# Shaping a minibinder against a bacterial RNA ligase domain

The target is a bacterial protein containing an RNA ligase domain, and the sequence here may be only one domain of it. The site is built largely from loops, with a pair of adjacent tryptophans, nearby hydrophobic side chains and a flanking helix.

Target sequence: MDHKDYQKINTIYKRDQKTNKLLIGDWSLPEFEYLKDCKWRAEEKIDGTNIQIRFNGQSVEIGGRTVNANIPTFLLNKLQEIFTAAKLQSCFPPESEEKSKLYYTNVILYGEGYGAKIQKGGDRYIKNDINFILFDVRIDRWWLKRDAVEQIASALGIKVVPVIGYMSIPEAEEYVRNGFISQIAEDLTFEAEGLVLKTDLGLLDRSGQRIITKIKTRDFQNLNN

Starting minibinder, 63 residues: MSRSRRILSLRSARRAINSYEELLRTKGDGISYEEEREHRRKLSQFFDGPVVDSNIRYLKRRR

In silico complex, binder last:
């Protein structure tokens, strides 16, 4: 199984196949129910396009959700301006003292390309412009912890998805049900897409994959009023 | 924390990966519980966990 894609993230509850509505209380995975009262780090979910910045120690490759995904030229140009080989070499130096001899390295920065023309309403994030926001990093076959992801974003001068808070799944559901304003949008009235929840302890499922879930604001808007 | 210390921290993360992968490659089934636990402890300072795919199954069993 060749998975360079970001891991699949299920919603907290299953969806009705006919109506596409969230089936409240019908947990998508048993670990969500088992861990519902644990402390989860809630990150703002950004509505854009999935981007991968791949660095092998010498060169930079930019891709979308998959290796064959199309990236609009205006977004690709912006990303190439931000992510140069020199910047990434400074941030991820080789382990060896011999600078011209690089050991096998596979660094991937995962983020969202967002803003005007990326998704419907994307101009509310950034009027007439686009940007990249980081949410995860892997080095070789390992996912970095949040504090290291933040250090990388700072070193590169890029944004990282905001931490909205630390909460249980029921608290996150209520938070999303009430709606909240995007912490990164220029439009100060723009409601956030939702939350991505990661366990604070970095727990893994039985297959060794990180336990991550999401809650979308849209899924709860039909339940209001 | 200074910039140079942050850079050194990332070098330490890379060394932890390399050390563990070398252990897996050289010892296979001969890895002691103490060795495995110590390497996992070092890795947990920097990483949430491994990427799950068919090419990284050695984290679950020896090849």
């Amino acid at each position: 199984m060749d998975h360079k894609d970001y891991q699949k993230i299920n919603t907290i509850y299953k969806r009705d196949q006919k109506t596409n509505k969230l089936l409240i209380g019908d947990w998508s995975l048993p670990e969500f129910e088992y861990l519902k009262d644990c402390k989860w780090r809630a990150e703002e979910k950004i509505d854009g396009t999935n981007i991968q910045i791949r660095f092998n120690g010498q060169s930079v490759e930019i891709g979308g959700r998959t290796v064959n995904a199309n990236i609009p030229t205006f977004l690709l140009n912006k990303l190439q301006e931000i992510f140069t080989a020199a910047k990434l070499q400074s941030c991820f130096p080789p382990e060896s003292e011999e600078k011209s001899k690089l050991y096998y390295t596979n660094v991937i920065l995962y983020g969202e390309g967002y803003g005007a023309k990326i998704q419907k309403g994307g101009d509310r994030y950034i009027k007439n412009d686009i940007n990249f926001i980081l949410f995860d990093v892997r080095i070789d076959r390992w996912w970095l912890k949040r504090d290291a992801v933040e250090q990388i974003a700072s070193a590169l001068g890029i944004k990282v998805v905001p931490v909205i808070g630390y909460m249980s799944i029921p608290e996150a559901e209520e938070y999303v049900r009430n709606g909240f304003i995007s912490q990164i949008a220029e439009d100060l009235t723009f409601e956030a897409e939702g939350l991505v929840l990661k366990t604070d302890l970095g727990l893994l499922d039985r297959s060794g994959q990180r336990i991550i879930t999401k809650i979308k604001t849209r899924d709860f808007q039909n339940l209001n009023n | 924390m200074s910039r140079s210390r942050r850079i050194l921290s990332l070098r330490s993360a890379r060394r932890a990966i390399n050390s563990y992968e070398e252990l897996l490659r050289t010892k296979g089934d001969g890895i002691s519980y103490e060795e495995e636990r110590e390497h996992r402890r070092k890795l947990s300072q920097f990483f949430d966990g491994p990427v799950v795919d068919s090419n990284i199954r050695y984290l679950k069993r020896r090849r």

All structures and binding effects described here come from computation, not laboratory measurement.

At the start, the binder's first helix runs past target C91, P93 and E95 toward W142. Binder F47, in the loop after the second helix, rests against target I139 and W142–L144, while its neighbors form backbone hydrogen bonds with target W143 and K145. Each step modifies the current lead, the best design so far, and is compared with it.

## Step 1: L10→Y

L10→Y is predicted to bind much better and becomes the current lead. In the first helix, leucine lies against target C91, whereas tyrosine reaches target F92, P93, V107 and I139. The larger aromatic side chain probably covers a hydrophobic patch that leucine cannot fill.

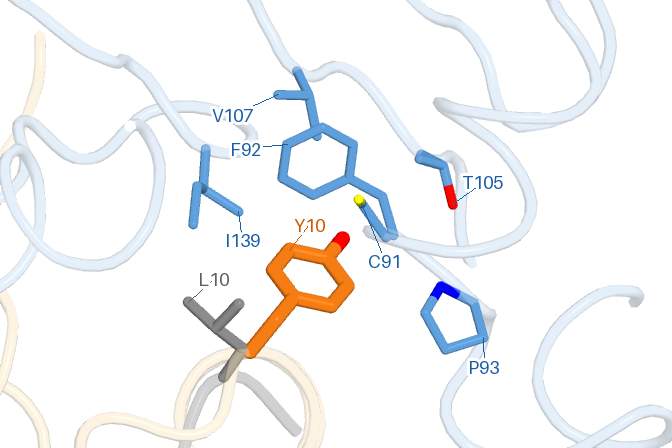
L10→Y beside target F92, P93, V107 and I139, with the old side chain gray, the new one orange and target residues blue. In every panel, a dashed line is a polar contact in that particular model; the description keeps to bonds found in a majority of the models.

## Step 2: Y58→H

Y58→H is computed to be neutral, so the lead stands. Neither ring holds a steady contact with the target from this third-helix position, which may explain the indifference.

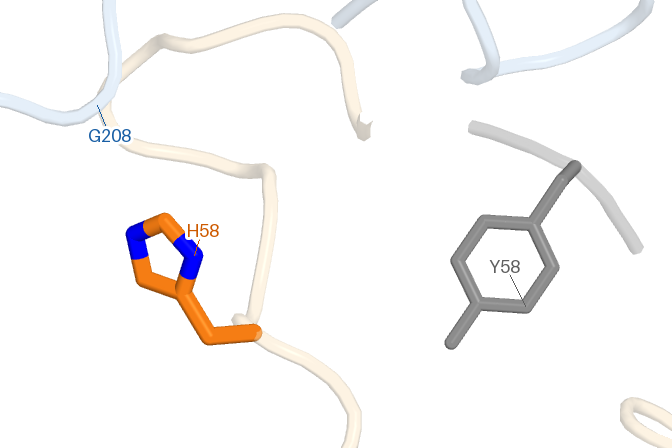
Y58→H near target G208, with the old binder overlaid on the new pose.

## Step 3: F47→W

F47→W is predicted to bind worse and is dropped. Phenylalanine spans target I139, W142, W143 and L144, but tryptophan keeps only W143. The binder shifts, and its D48 loses the backbone hydrogen bond to target W143. The indole seems too bulky for the space beside this backbone pairing.

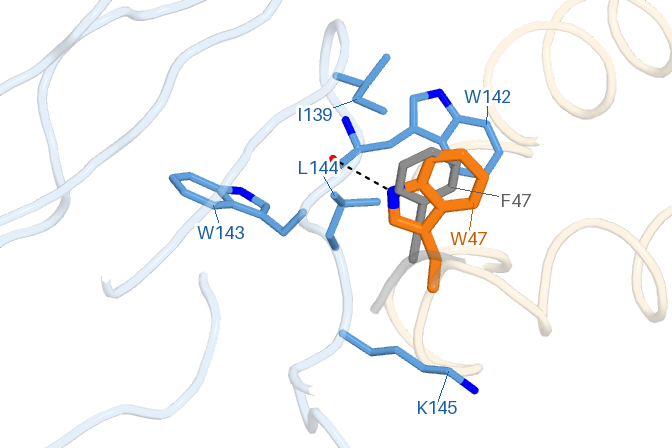
F47→W with target I139 and W142–K145.

## Step 4: G49→P

With G49→P, predicted binding is about the same, and glycine stays. At the start of the third helix, proline meets target G202 where glycine has no stable contact in the lead. Binder D48 comes away from target K145, perhaps offsetting the gain.

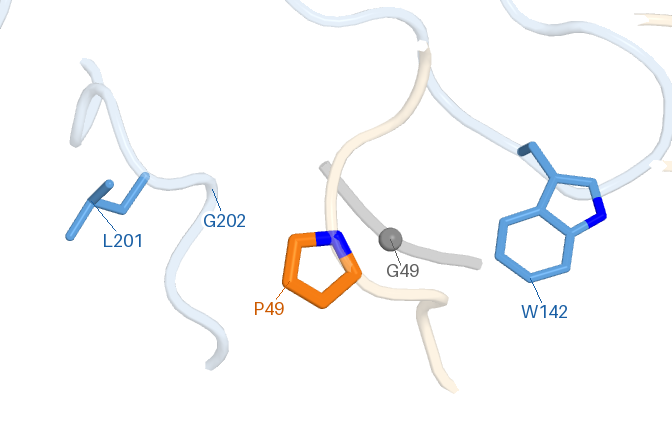
G49→P near target W142, L201 and G202.

## Step 5: N18→D

N18→D makes no clear difference to computed binding and is not kept. The first-helix asparagine hydrogen-bonds to target E95 and leans on Y103, while aspartate does neither. The binder resettles with new hydrogen bonds to target P94, K145 and L201, which may compensate.

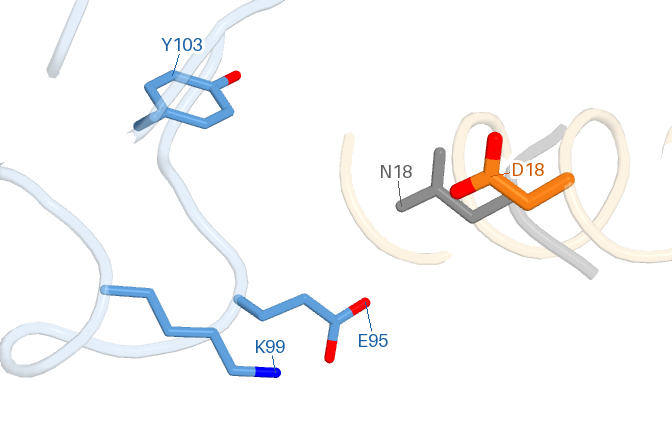
N18→D with target E95, K99 and Y103.

## Step 6: R6→Y

R6→Y is predicted to bind about as well as the lead, which stays unchanged. In the binder's N-terminal loop, a backbone hydrogen bond to target Q151 gives way to tyrosine contacts with target C91, Q151, I152 and A155, including a hydrogen bond to the C91 backbone. Binder Y10 loses target V107, but the contacts do not clearly explain why the broader interface earns nothing.

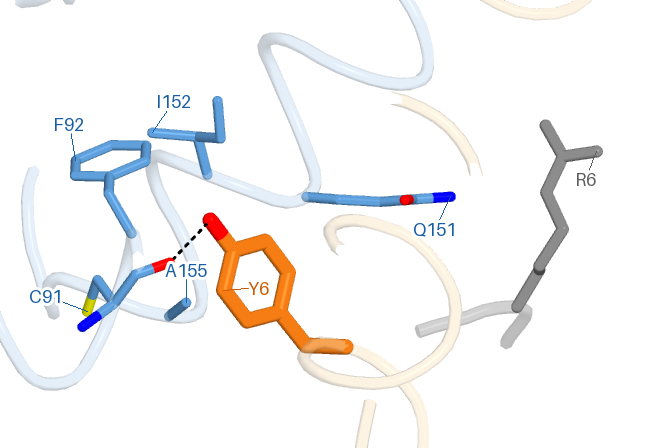
R6→Y near target C91, Q151, I152 and A155, with the old binder overlaid on the new pose.

## Step 7: Y20→W

Y20→W is computed to be neutral and is set aside. Tyrosine in the first helix sits against target W142, which the larger tryptophan only grazes. Binder I17 gains contact with target D140, while binder E21 loses its salt bridge to target R141.

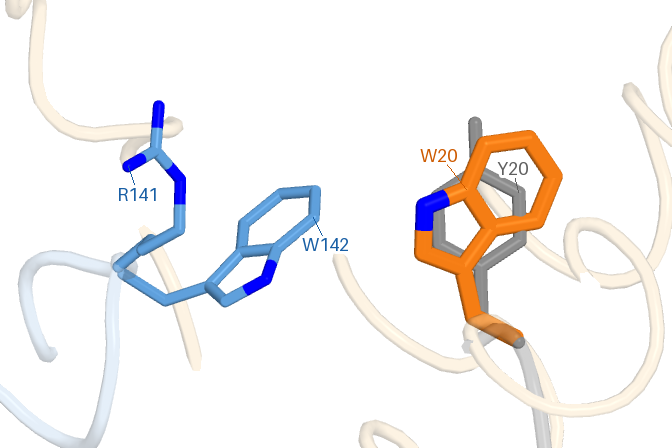
Y20→W beside target R141 and W142.

## Step 8: R15→Q, E22→L and L59→Q

Together, R15→Q, E22→L and L59→Q are computed to be unfavorable, and none is kept. The first helix loses the R15 salt bridge to target E95, the E22 hydrogen bond to target Y103 and the E21 salt bridge to target R141. Binder position 59 has no lasting contact either way. The polar losses are a plausible cause, though no single edit can be blamed.

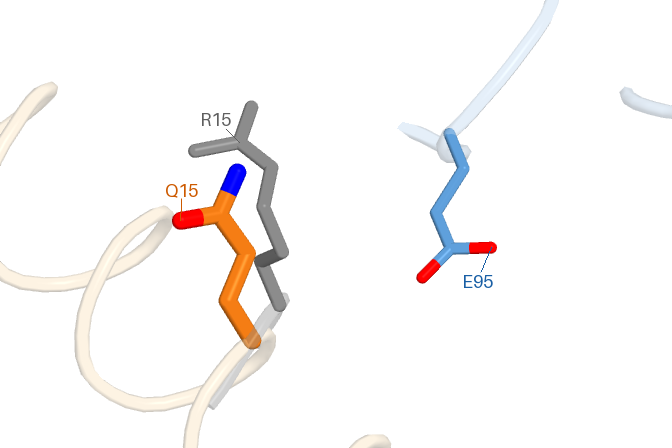
R15→Q beside target E95.

## Step 9: D48→A

D48→A is predicted to bind worse, so aspartate stays. Alanine in this binder loop retains the backbone hydrogen bond to target W143 and contact with K145, but loses target G202 as the binder moves. A carboxylate may suit the nearby positive charges of target K145 and R210.

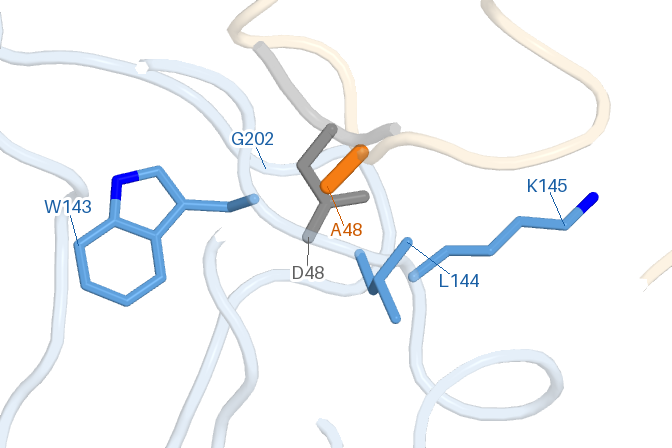
D48→A with target W143, K145 and G202.

## Step 10: L8→F

L8→F is predicted to bind better and joins Y10 in the current lead. Leucine in the N-terminal loop only brushes target Q151. Phenylalanine settles against target L144, A148, Q151 and I152, and its backbone hydrogen-bonds to Q151. The binder shifts and gives up contacts with target Y103, so anchoring the loop on the target helix appears to outweigh that loss.

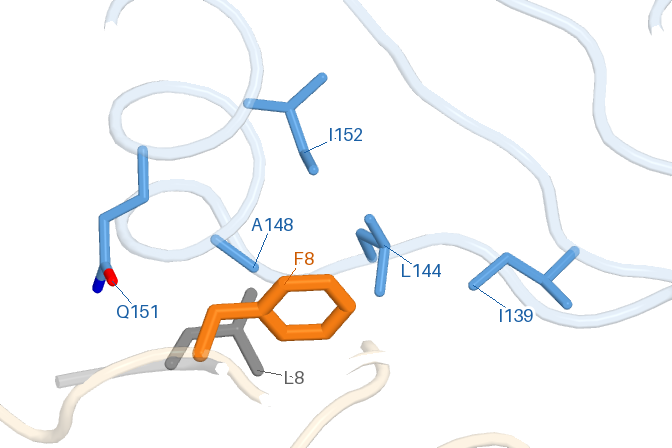
L8→F among target L144, A148, Q151 and I152.

## Step 11: R14→K, Y20→Q and P50→D

The combination of R14→K, Y20→Q and P50→D is computed to be unfavorable and is discarded. Lysine keeps the salt bridge to target D140, but its hydrogen bond goes to the target Y104 backbone instead of T105. Binder Y20 and P50 both contact target W142. In the shifted pose, glutamine only skims that ring and aspartate lies against target L203. Uncovering W142 may be the cost, although the edits are not separated.

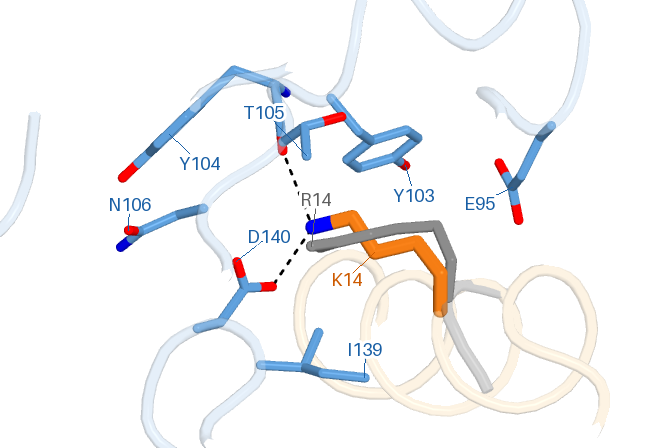
R14→K with target Y104, T105 and D140.

## Step 12: I7→M, F8→I and F46→R

With I7→M, F8→I and F46→R, the design is predicted to bind much worse, and the lead stands. The binder moves, methionine finds target P93, and arginine preserves the second helix's backbone bond to target K145. Isoleucine loses the whole of phenylalanine's hold on target L144, A148, Q151 and I152. Step 10 makes that loss a likely contributor, but the other edits may matter too.

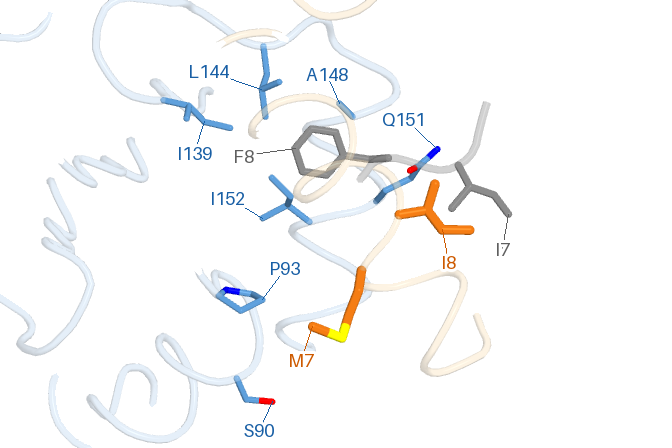
F8→I and I7→M near target P93, L144, A148, Q151 and I152.

## Step 13: R11→Q

R11→Q leaves predicted binding essentially unchanged and is not adopted. The pose adjusts, and glutamine stays against target P93 without arginine's hydrogen bonds to the target backbone at P94 and E95. Those bonds from the first helix appear dispensable.

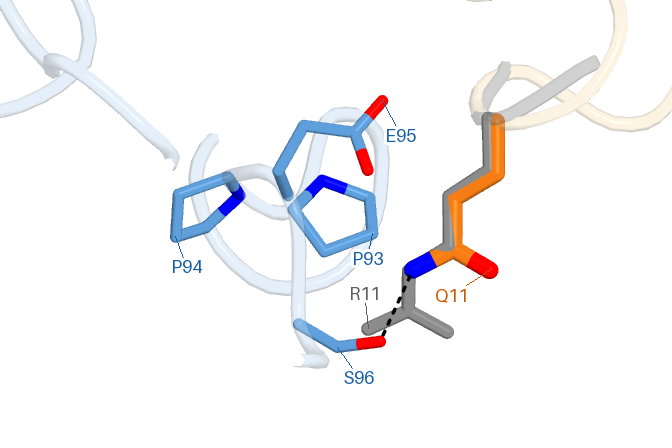
R11→Q beside target P93–S96.

## Step 14: R15→E, F47→W and R62→F

R15→E, F47→W and R62→F together are computed to be strongly unfavorable and are dropped. Glutamate replaces a salt bridge to target E95 with a like charge, and binder position 62 loses only a glancing contact with target P30. Tryptophan reaches target W142–L144 this time, but as in step 3 it misses I139, and binder D48 loses its backbone bond to target W143. That recurring disruption probably contributes, perhaps compounded by the charge reversal.

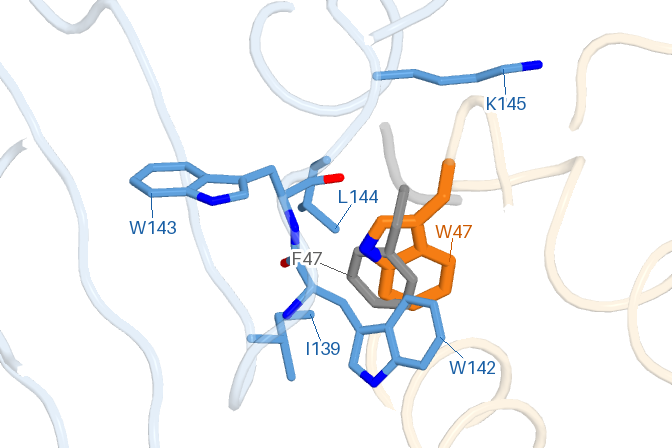
F47→W beside target I139 and W142–K145.

## Step 15: P50→E, V51→S and V52→I

The design with P50→E, V51→S and V52→I is predicted to bind better and becomes the current lead. The binder repositions, and its third helix engages the target differently. Where proline touches target W142, glutamate hydrogen-bonds to target T199 and lies along G202, L203, L204 and R210. Serine replaces an unengaged valine and hydrogen-bonds to the target W143 backbone, while binder position 52 switches from target L203 to W142.

Keeping that tryptophan covered while adding hydrogen bonds may explain the gain, even though binder D48 and E50 now approach the like-charged target D200. The credit belongs to the edits as a group.

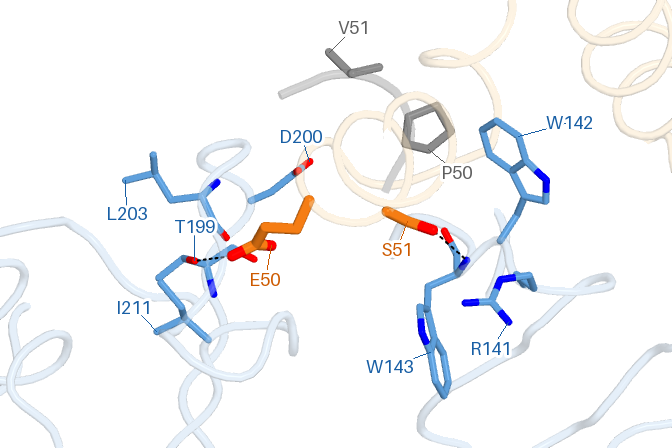
P50→E and V51→S near target W142, W143, T199, D200 and L203, with the old binder overlaid on the new pose.

## Step 16: Y10→D

Y10→D is predicted to bind much worse, so tyrosine stays. Aspartate keeps target F92 but loses P93, V107, I139 and a hydrogen bond to T105. Binder R14 also loses its salt bridge to target D140. A short, charged side chain is presumably a poor match for this hydrophobic patch, consistent with step 1.

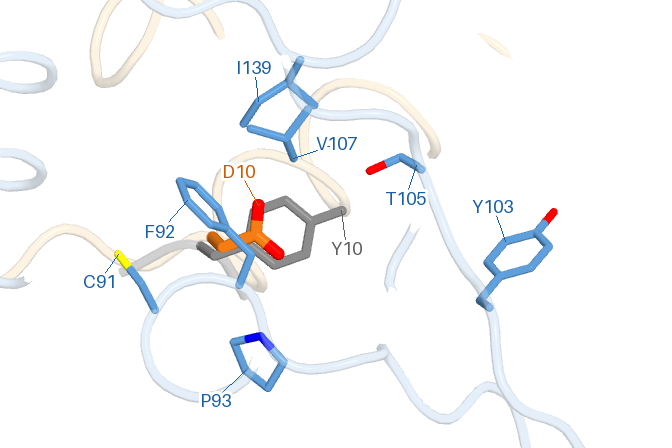
Y10→D with target F92, P93, T105, V107 and I139.

## The final design

The best design is the lead from step 15, carrying L8→F, L10→Y, P50→E, V51→S and V52→I. It is predicted to bind much better than the start, and its interface is modelled with confidence.

Final sequence: MSRSRRIFSYRSARRAINSYEELLRTKGDGISYEEEREHRRKLSQFFDGESIDSNIRYLKRRR

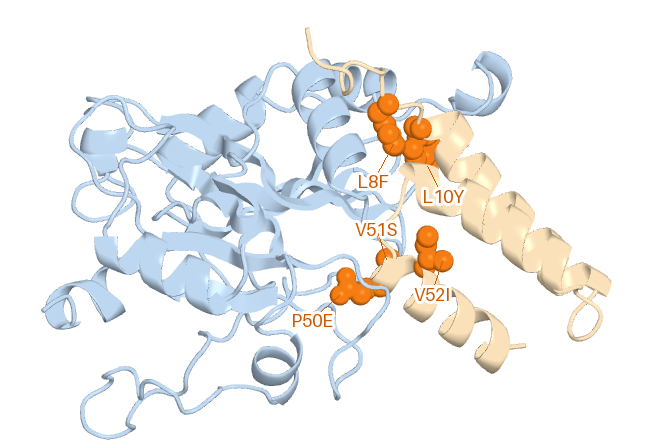
The final complex, with the target pale blue, the binder pale orange and side chains that differ from the start as orange spheres.

## What this target wants

The predictions favor aromatic anchors of the appropriate size. Tyrosine at binder position 10 covers target F92, P93, V107 and I139. Phenylalanine at 8 sits on target L144, A148, Q151 and I152, and phenylalanine at 47 fits against target I139 and W142–L144.

Around these anchors, they favor backbone pairing from binder F46 and D48 to target K145 and W143, with aspartate preferred over alanine at 48. Binder E50, S51 and I52 are favored as a set, supplying hydrogen bonds to target T199 and W143 and a hydrophobic side chain on W142.

The predictions argue against aspartate at binder position 10, leucine in place of the rings at 8 and 10, and tryptophan at 47. Combined edits also caution, less conclusively, against uncovering target W142 or stripping several polar contacts from the binder's first helix at once.